# Fitting a helical minibinder to PemK

A surface that mixes greasy side chains with charged ones poses a chemical problem: a binder has to cover the nonpolar parts without leaving polar groups cut off from water and unpaired. The site considered here, on the growth inhibitor PemK from Actinomycetota, is such a surface. All structures and outcomes below are computed, with effects on binding inferred from predicted complexes and not from measurements.

Target sequence: MRGDVYQLRAPRDARGHEQQGRRFAVVVQADDFDMLSTWMVAPTSTSARPATFRPVIERDGTATRVLVEQTSAVDPTRLGEQVGRLSFEEQRAIDAALRLLLAL

Starting minibinder, 70 residues: STRAGLAAFLTLGFVAGYLYFSRSVSDGERRRYRRQVRDARRILRRNPEVPAAEREVSEELIRDIERRLQ

In silico complex, binder last:
């Protein structure tokens, strides 16, 4: 569903060590497309440069930015566990970011 | 024009997002994305009216893409 938040596993380095930091993906497509084989998702980052099209959301008590300009079509099997869902206000902020980026 | 700058910015966002979710990048994809970065830089230089936020995020995206394509 739109606004669902998935965890991405941190990639391991060449020595097999798990990289630090939790990464997330936010579903941004309309719910009517949830049966499709690919989903439109946006990644998050705690270190990305602030911008009005990068809304801040809260995950596990930590603020992070949704990089809406990096929205991509991905196979849902490449996503990890679902860890939650955006609040109504956070979903509205994603909507505003999409409208801003697309000049609507 | 601001439309050309927006197109360059959105292209960089798409490439960065694709690379973020990709497990590997082929040599052909590396060459293609290097060309797209070069073209985006040129467009941004030729369009000084591009908003500062888009320009600055575009520069961040370029650095991230180039790091991934090393």
């Amino acid at each position: 569903m739109r606004g669902d938040v998935y965890q991405l596993r941190a990639p391991r380095d060449a020595r097999g060590h798990e990289q630090q930091g939790r990464r997330f993906a936010v579903v941004v497509q309309a719910d009517d497309f949830d049966m499709l084989s690919t989903w439109m998702v946006a990644p998050t980052s705690t270190s990305a440069r602030p911008a009005t099209f990068r809304p801040v959301i809260e995950r596990d008590g930590t603020a992070t930015r949704v990089l809406v300009e990096q929205t991509s079509a991905v196979d849902p099997t490449r996503l990890g566990e679902q860890v939650g869902r955006l609040s109504f206000e956070e979903q509205r902020a994603i909507d505003a970011a999409l409208r801003l980026l697309l000049a609507l | 024009s601001t439309r050309a700058g927006l197109a360059a910015f959105l292209t960089l966002g798409f490439v960065a997002g694709y690379l973020y979710f990709s497990r590997s990048v082929s040599d052909g994809e590396r060459r293609r994305y290097r060309r797209q970065v070069r073209d985006a830089r040129r467009i941004l230089r030729r369009n000084p009216e591009v908003p500062a936020a888009e320009r600055e995020v575009s520069e961040e995206l370029i650095r991230d893409i180039e790091r991934r394509l090393q």

Each candidate is made from the template, meaning the best design so far, and compared with it. Residues belong to the binder unless marked as the target's or PemK's.

## The contact faces of helices 1 and 3

In helix 1, G13 grazes target E69 and Q70, while F21 nestles among target L8, A25, V41, P43, S72 and V74 and makes a backbone hydrogen bond to target R78. What do G13Y and F21L do together?

The modelled interface deteriorates sharply, and no reliable bound arrangement emerges. Tyrosine may not fit where glycine sits, or leucine may underfill the space left by the ring.

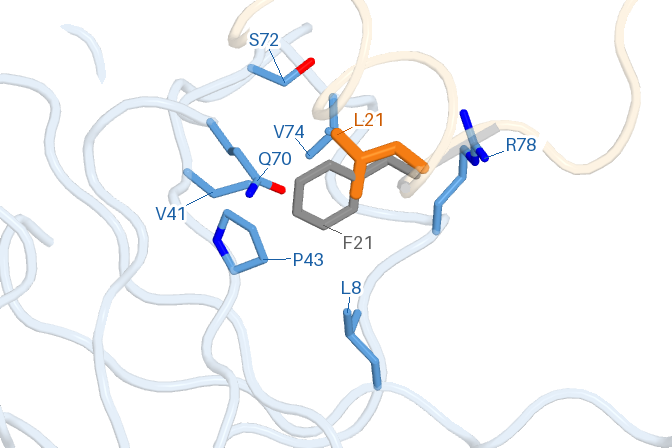
F21L, laid onto the template's pose near target L8, V41, P43 and V74, with the old side chain gray, the new one orange and target residues blue. Here and below, any dashes link polar atoms that lie close in one sampled model; the description keeps to bonds found in a majority of the models.

On helix 3, V57 rests against target F53 and R54, and L61 against target Q70. How does a candidate with V57F and L61F fare?

It fares far worse and cannot be placed on PemK with confidence. Both positions stay hydrophobic, so the bulk or shape of the rings is the likelier problem.

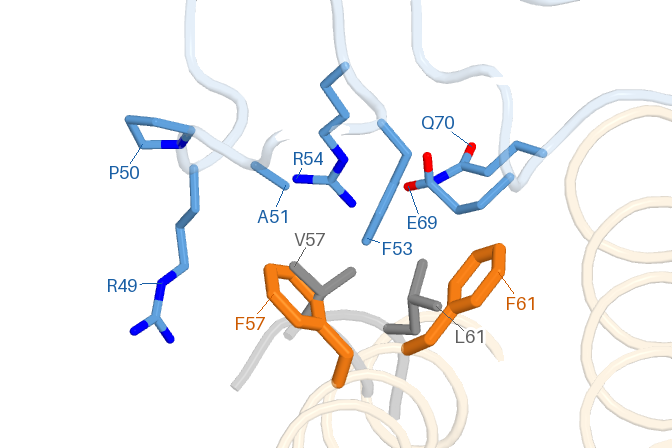
V57F and L61F beside target R49, F53, R54 and Q70.

E60 lies against target R49, hydrogen-bonds to its backbone and forms a salt bridge with target R54. What follows when E60R accompanies F21L, at the pocket around target V41?

A large deterioration follows, with no dependable pose. The charge reversal would put an arginine beside two on the target, though F21L could also be responsible.

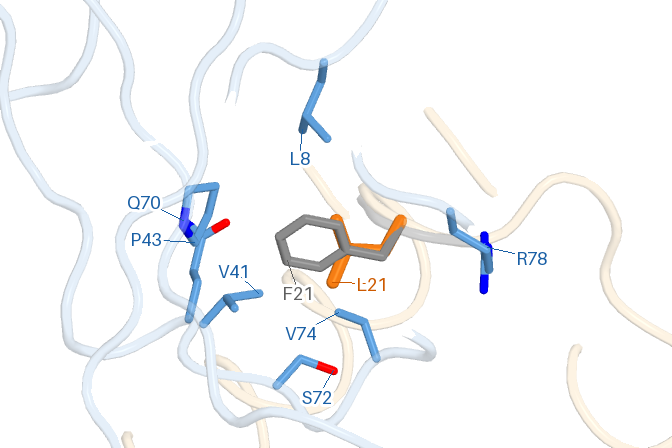
F21L overlaid on the template's pose, among target L8, V41, S72 and V74.

F9 contacts target F53, E69 and L101, one helical turn from G13 and its light touch on target E69 and Q70. What is the effect of F9V with G13R?

The modelled interface deteriorates severely, leaving the binder's placement uncertain. Valine probably lacks the ring's reach, and arginine may be too large for position 13 despite the acidic target residue nearby.

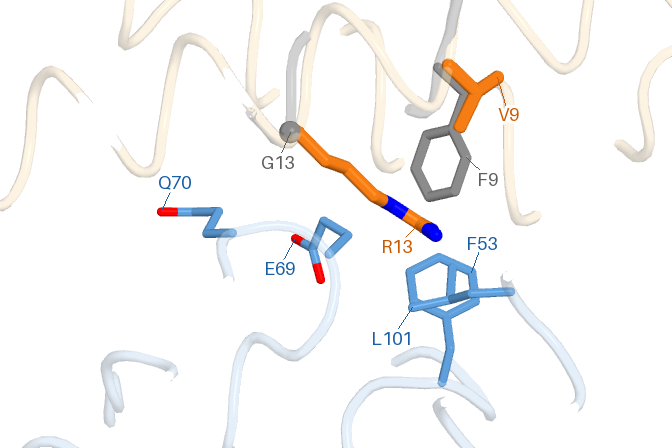
F9V and G13R superimposed on the template's pose, with target F53, E69, Q70 and L101.

A16 and L61 meet target Q70 from different helices. What happens with A16Y and L61H?

This candidate falls far below the template and yields no trustworthy complex. Two rings may crowd target Q70, but their effects cannot be separated.

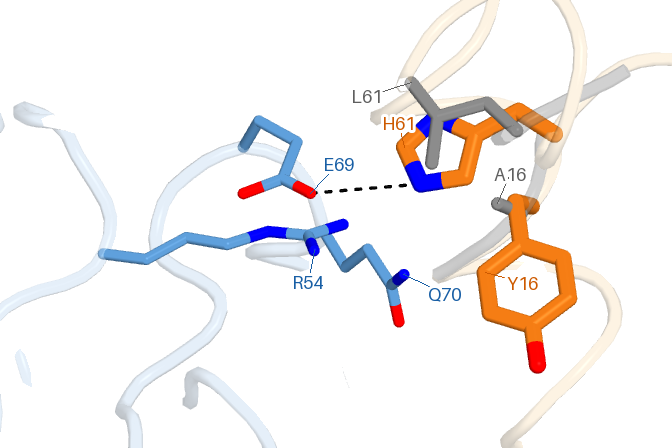
A16Y and L61H near target R54, E69 and Q70.

Y20 leans on target L8, R23 and P43, whereas A53 has no consistent partner. How does the interface respond to Y20K and A53E?

The modelled interface improves, and both substitutions enter the template. K20 keeps target P43 and hydrogen-bonds to target Q70. E53 settles against target A51, T52 and F53, hydrogen-bonding to the threonine's side chain and backbone, while V57 loses touch with target R54. The new foothold for helix 3 plausibly outweighs the lost ring, although neither substitution is tested alone.

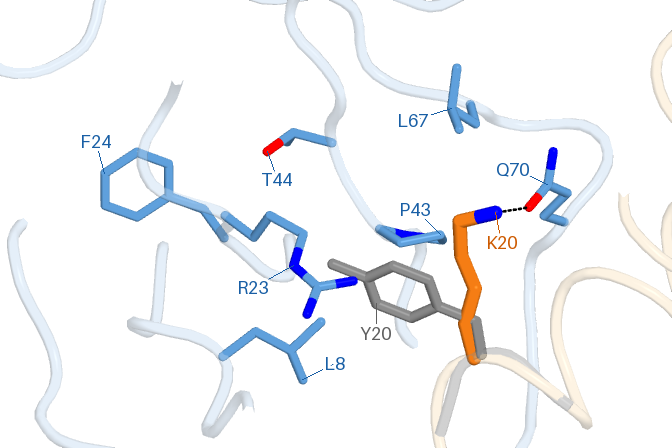
Y20K amid target L8, R23, P43 and Q70.

## Helix 3 and the target loop around R49

E56 lies along target R49 in a salt bridge, and L61 still touches target Q70. Where do E56D and L61Y lead?

They lead to a steep deterioration, with no credible docking. Aspartate keeps the charge but shortens the reach. Tyrosine, like phenylalanine and histidine earlier, may suit position 61 poorly.

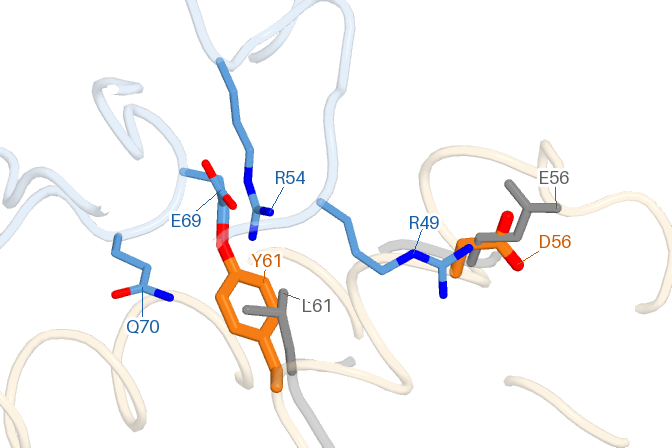
E56D and L61Y with target R49, R54, E69 and Q70.

Suppose E56H replaces that salt-bridging glutamate, and V57I enlarges the valine resting on target F53. What results?

The modelled interface deteriorates. H56 only skims target R49, while I57 reaches target R49, A51, F53 and R54. The wider contact apparently fails to repay the lost charge pair, or may itself reflect crowding.

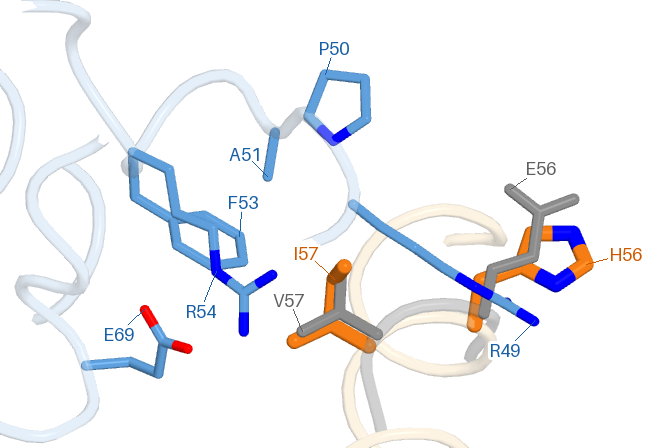
E56H and V57I beside target R49, A51, F53 and R54.

## The end of helix 1 and the adjoining loop

K20 contacts target P43 and Q70, and the binder's loop residue R23 presses against the similarly charged target R78. What comes of K20Y with R23D?

The result is an improved modelled interface, and this candidate becomes the template. D23 forms a salt bridge with target R78, probably turning repulsion into attraction. The restored Y20 covers target L8, R23 and P43 and adds a backbone hydrogen bond to target R23, while G17 gains one to target S72. Either substitution, or both, could supply the benefit.

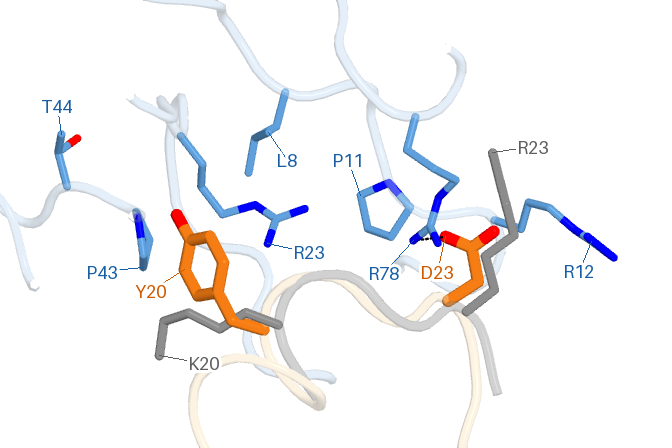
K20Y and R23D with target L8, R23, P43 and R78.

With Y20 back on target L8, R23 and P43, and A16 against target Q70, how do A16L and Y20R perform?

The modelled interface deteriorates greatly. L16 still meets target Q70. R20 touches target P43 and hydrogen-bonds to target Q70, but brings its charge close to target R23. Hydrogen bonds from G17 and Y18 to target S72, and from E60 to target R49, disappear. Since lysine is tolerated at position 20 in an earlier template, charge alone is an incomplete explanation; arginine's shape or leucine's bulk may displace the helix.

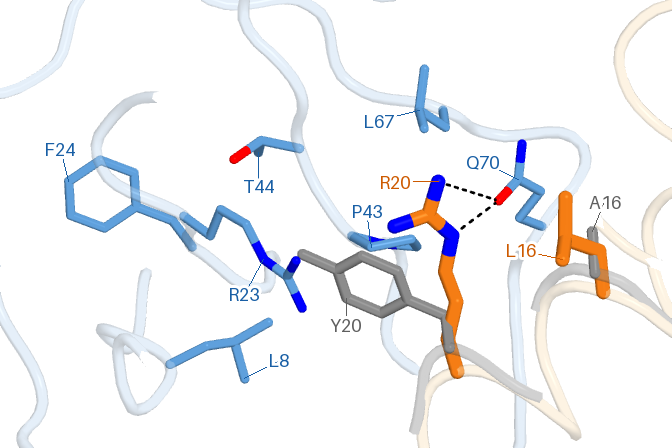
A16L and Y20R near target L8, R23, P43 and Q70.

D23 pairs with target R78, and E56 rests on target R49. What happens when D23A and E56V remove both acids?

Here the modelled interface deteriorates. A23 finds no regular partner, although V56 stays against target R49. Less negative charge facing these arginines is a reasonable explanation.

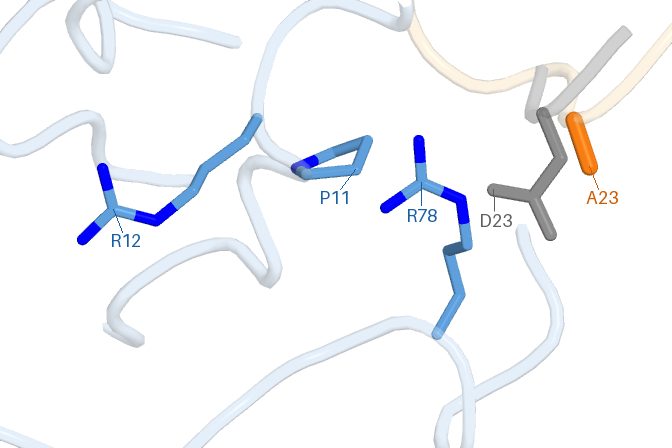
D23A beside target P11, R12 and R78.

## The rim and centre of the interface

F14 makes only glancing contact with target E69, and E54 has no stable contact. What do F14S and E54I change?

The modelled interface improves, so both are carried forward. S14 remains marginal to target E69, whereas I54 now lies against target F53. Extra nonpolar cover for that ring may explain the gain. The contacts reveal no role for S14, though it may contribute.

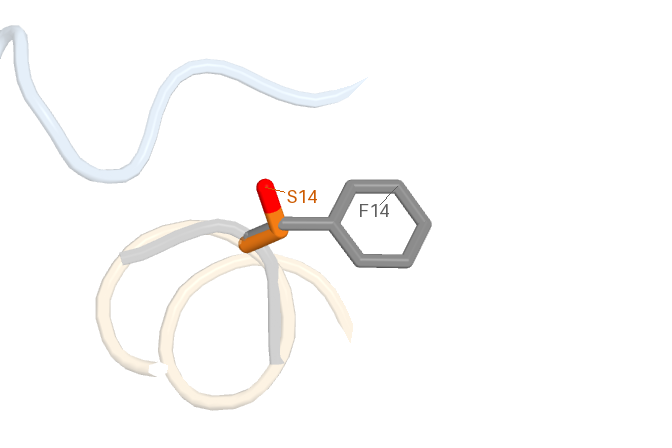
F14S, with no target residue near enough to be drawn.

G17 hydrogen-bonds through its backbone to target S72, and F21 fills the neighbouring pocket. How does the pair G17S and F21V compare with the template?

The deterioration is large. S17 hydrogen-bonds to target S72 and the backbone of target Q70, but V21 retains only its backbone bond to target R78, and Y20 loses its bond to target R23. The new polar contacts seem unable to compensate for a vacated hydrophobic pocket.

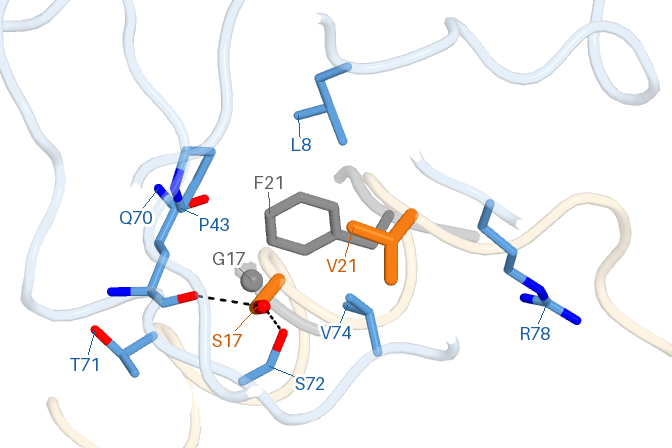
G17S and F21V among target L8, Q70, S72, V74 and R78.

E60 engages target R49 and R54, next to L61 on target Q70. What is the outcome of E60M with L61K?

The modelled interface deteriorates markedly. M60 still touches target R49 but forfeits the hydrogen bond and salt bridge. K61 gains a salt bridge to target E69 and a hydrogen bond to target Q70, yet sits close to target R54. That arginine thus loses an acidic partner and acquires a positive neighbour, probably a costly exchange.

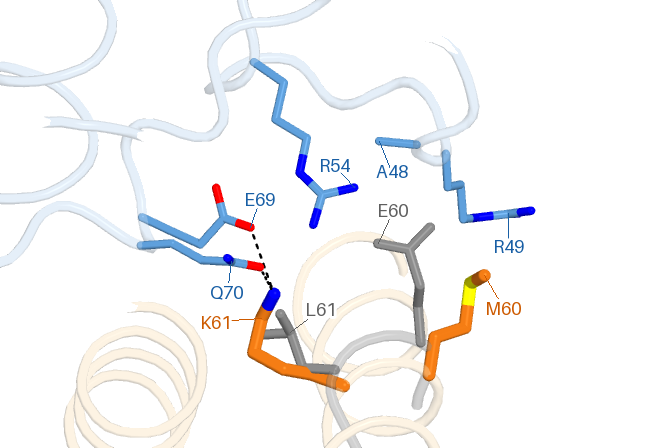
E60M and L61K with target R49, R54, E69 and Q70.

What if G13N alters the glycine that brushes target E69 and Q70, while F21D replaces the ring lying on target L8, V41 and V74?

A drastic deterioration leaves no convincing bound model. Burying aspartate among nonpolar groups would strip it of water with little return, and asparagine may crowd position 13.

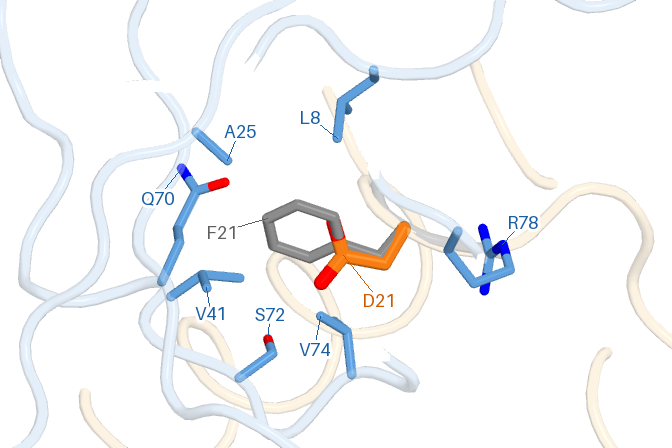
F21D placed on the template's pose, near target L8, A25, V41 and V74.

Y20 covers target L8, R23 and P43, and D23 bridges to target R78. How do Y20F and D23E affect the design?

The modelled interface is essentially unchanged, and the template stays. F20 keeps the same packing without the backbone hydrogen bond, suggesting that the hydroxyl is dispensable. E23 only grazes target R9, R12 and R78, so negative charge near these arginines may suffice without a fixed salt bridge.

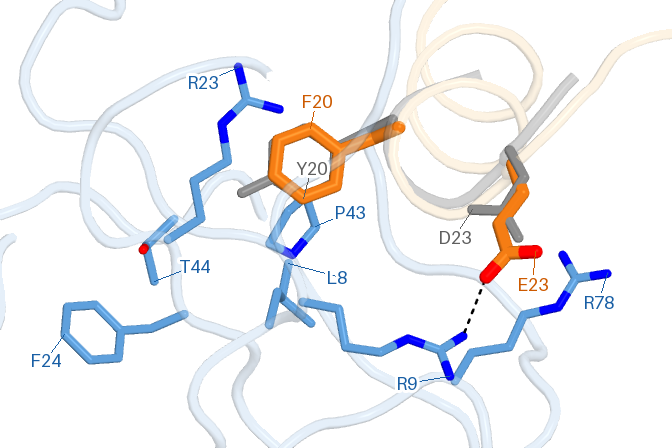
Y20F and D23E beside target L8, R9, R23, P43 and R78.

G17 has its backbone bond to target S72, and loop residue S22 scarcely reaches target R78. What do G17L and S22E bring?

The modelled interface deteriorates, and the binder shifts. L17 meets target P43 and S72, E22 forms a salt bridge with target R78, L10 reaches target E69 and L101, and Y20 hydrogen-bonds to the backbone of target R9. However, A16 leaves target Q70, and Y20 loses target P43 and its backbone bond to target R23. Leucine may wedge the helix out of its close fit.

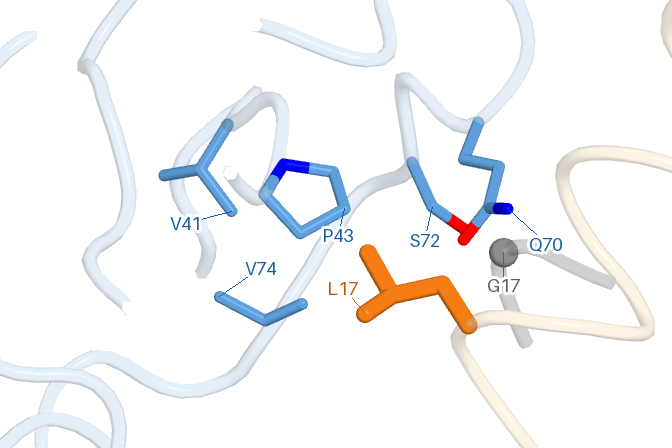
G17L near target V41, P43, Q70, S72 and V74.

## The interface as a whole

The best design is the template established by F14S and E54I, which also carries R23D and A53E. Its predicted interface is confident and greatly improved over the start.

Final sequence: STRAGLAAFLTLGSVAGYLYFSDSVSDGERRRYRRQVRDARRILRRNPEVPAEIREVSEELIRDIERRLQ

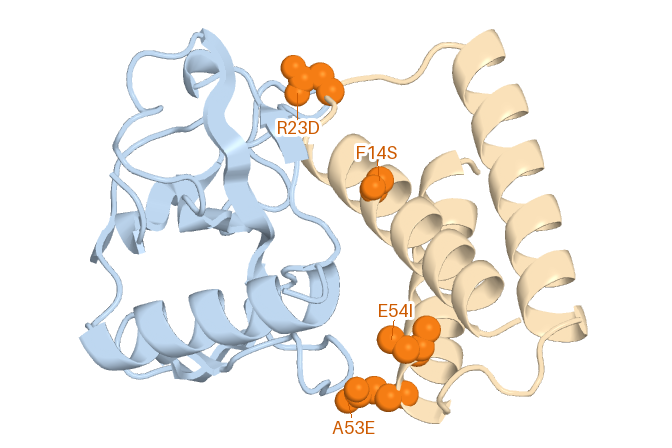
The whole final complex, with PemK pale blue, the binder pale orange and side chains that differ from the start as orange spheres.

Because every candidate pairs two substitutions, preferences at single positions remain inferences. On helix 1, the predictions favor F21 in the hydrophobic pocket on PemK's strands, an aromatic ring at 20, and F9 against target F53 and L101. Small residues at 13, 16 and 17 appear to let the helix lie close.

On helix 3, they favor aliphatic side chains: I54 and V57 on target F53, and L61 on target Q70. Acids complete the interface, with E53 hydrogen-bonding to target T52, E56 and E60 facing target R49 and R54, and aspartate or glutamate at loop position 23 near target R78.

The predictions argue against shrinking or charging F21, adding bulk at 13, 16 or 17, placing rings at 57 or 61, and setting positive charge beside PemK's arginines.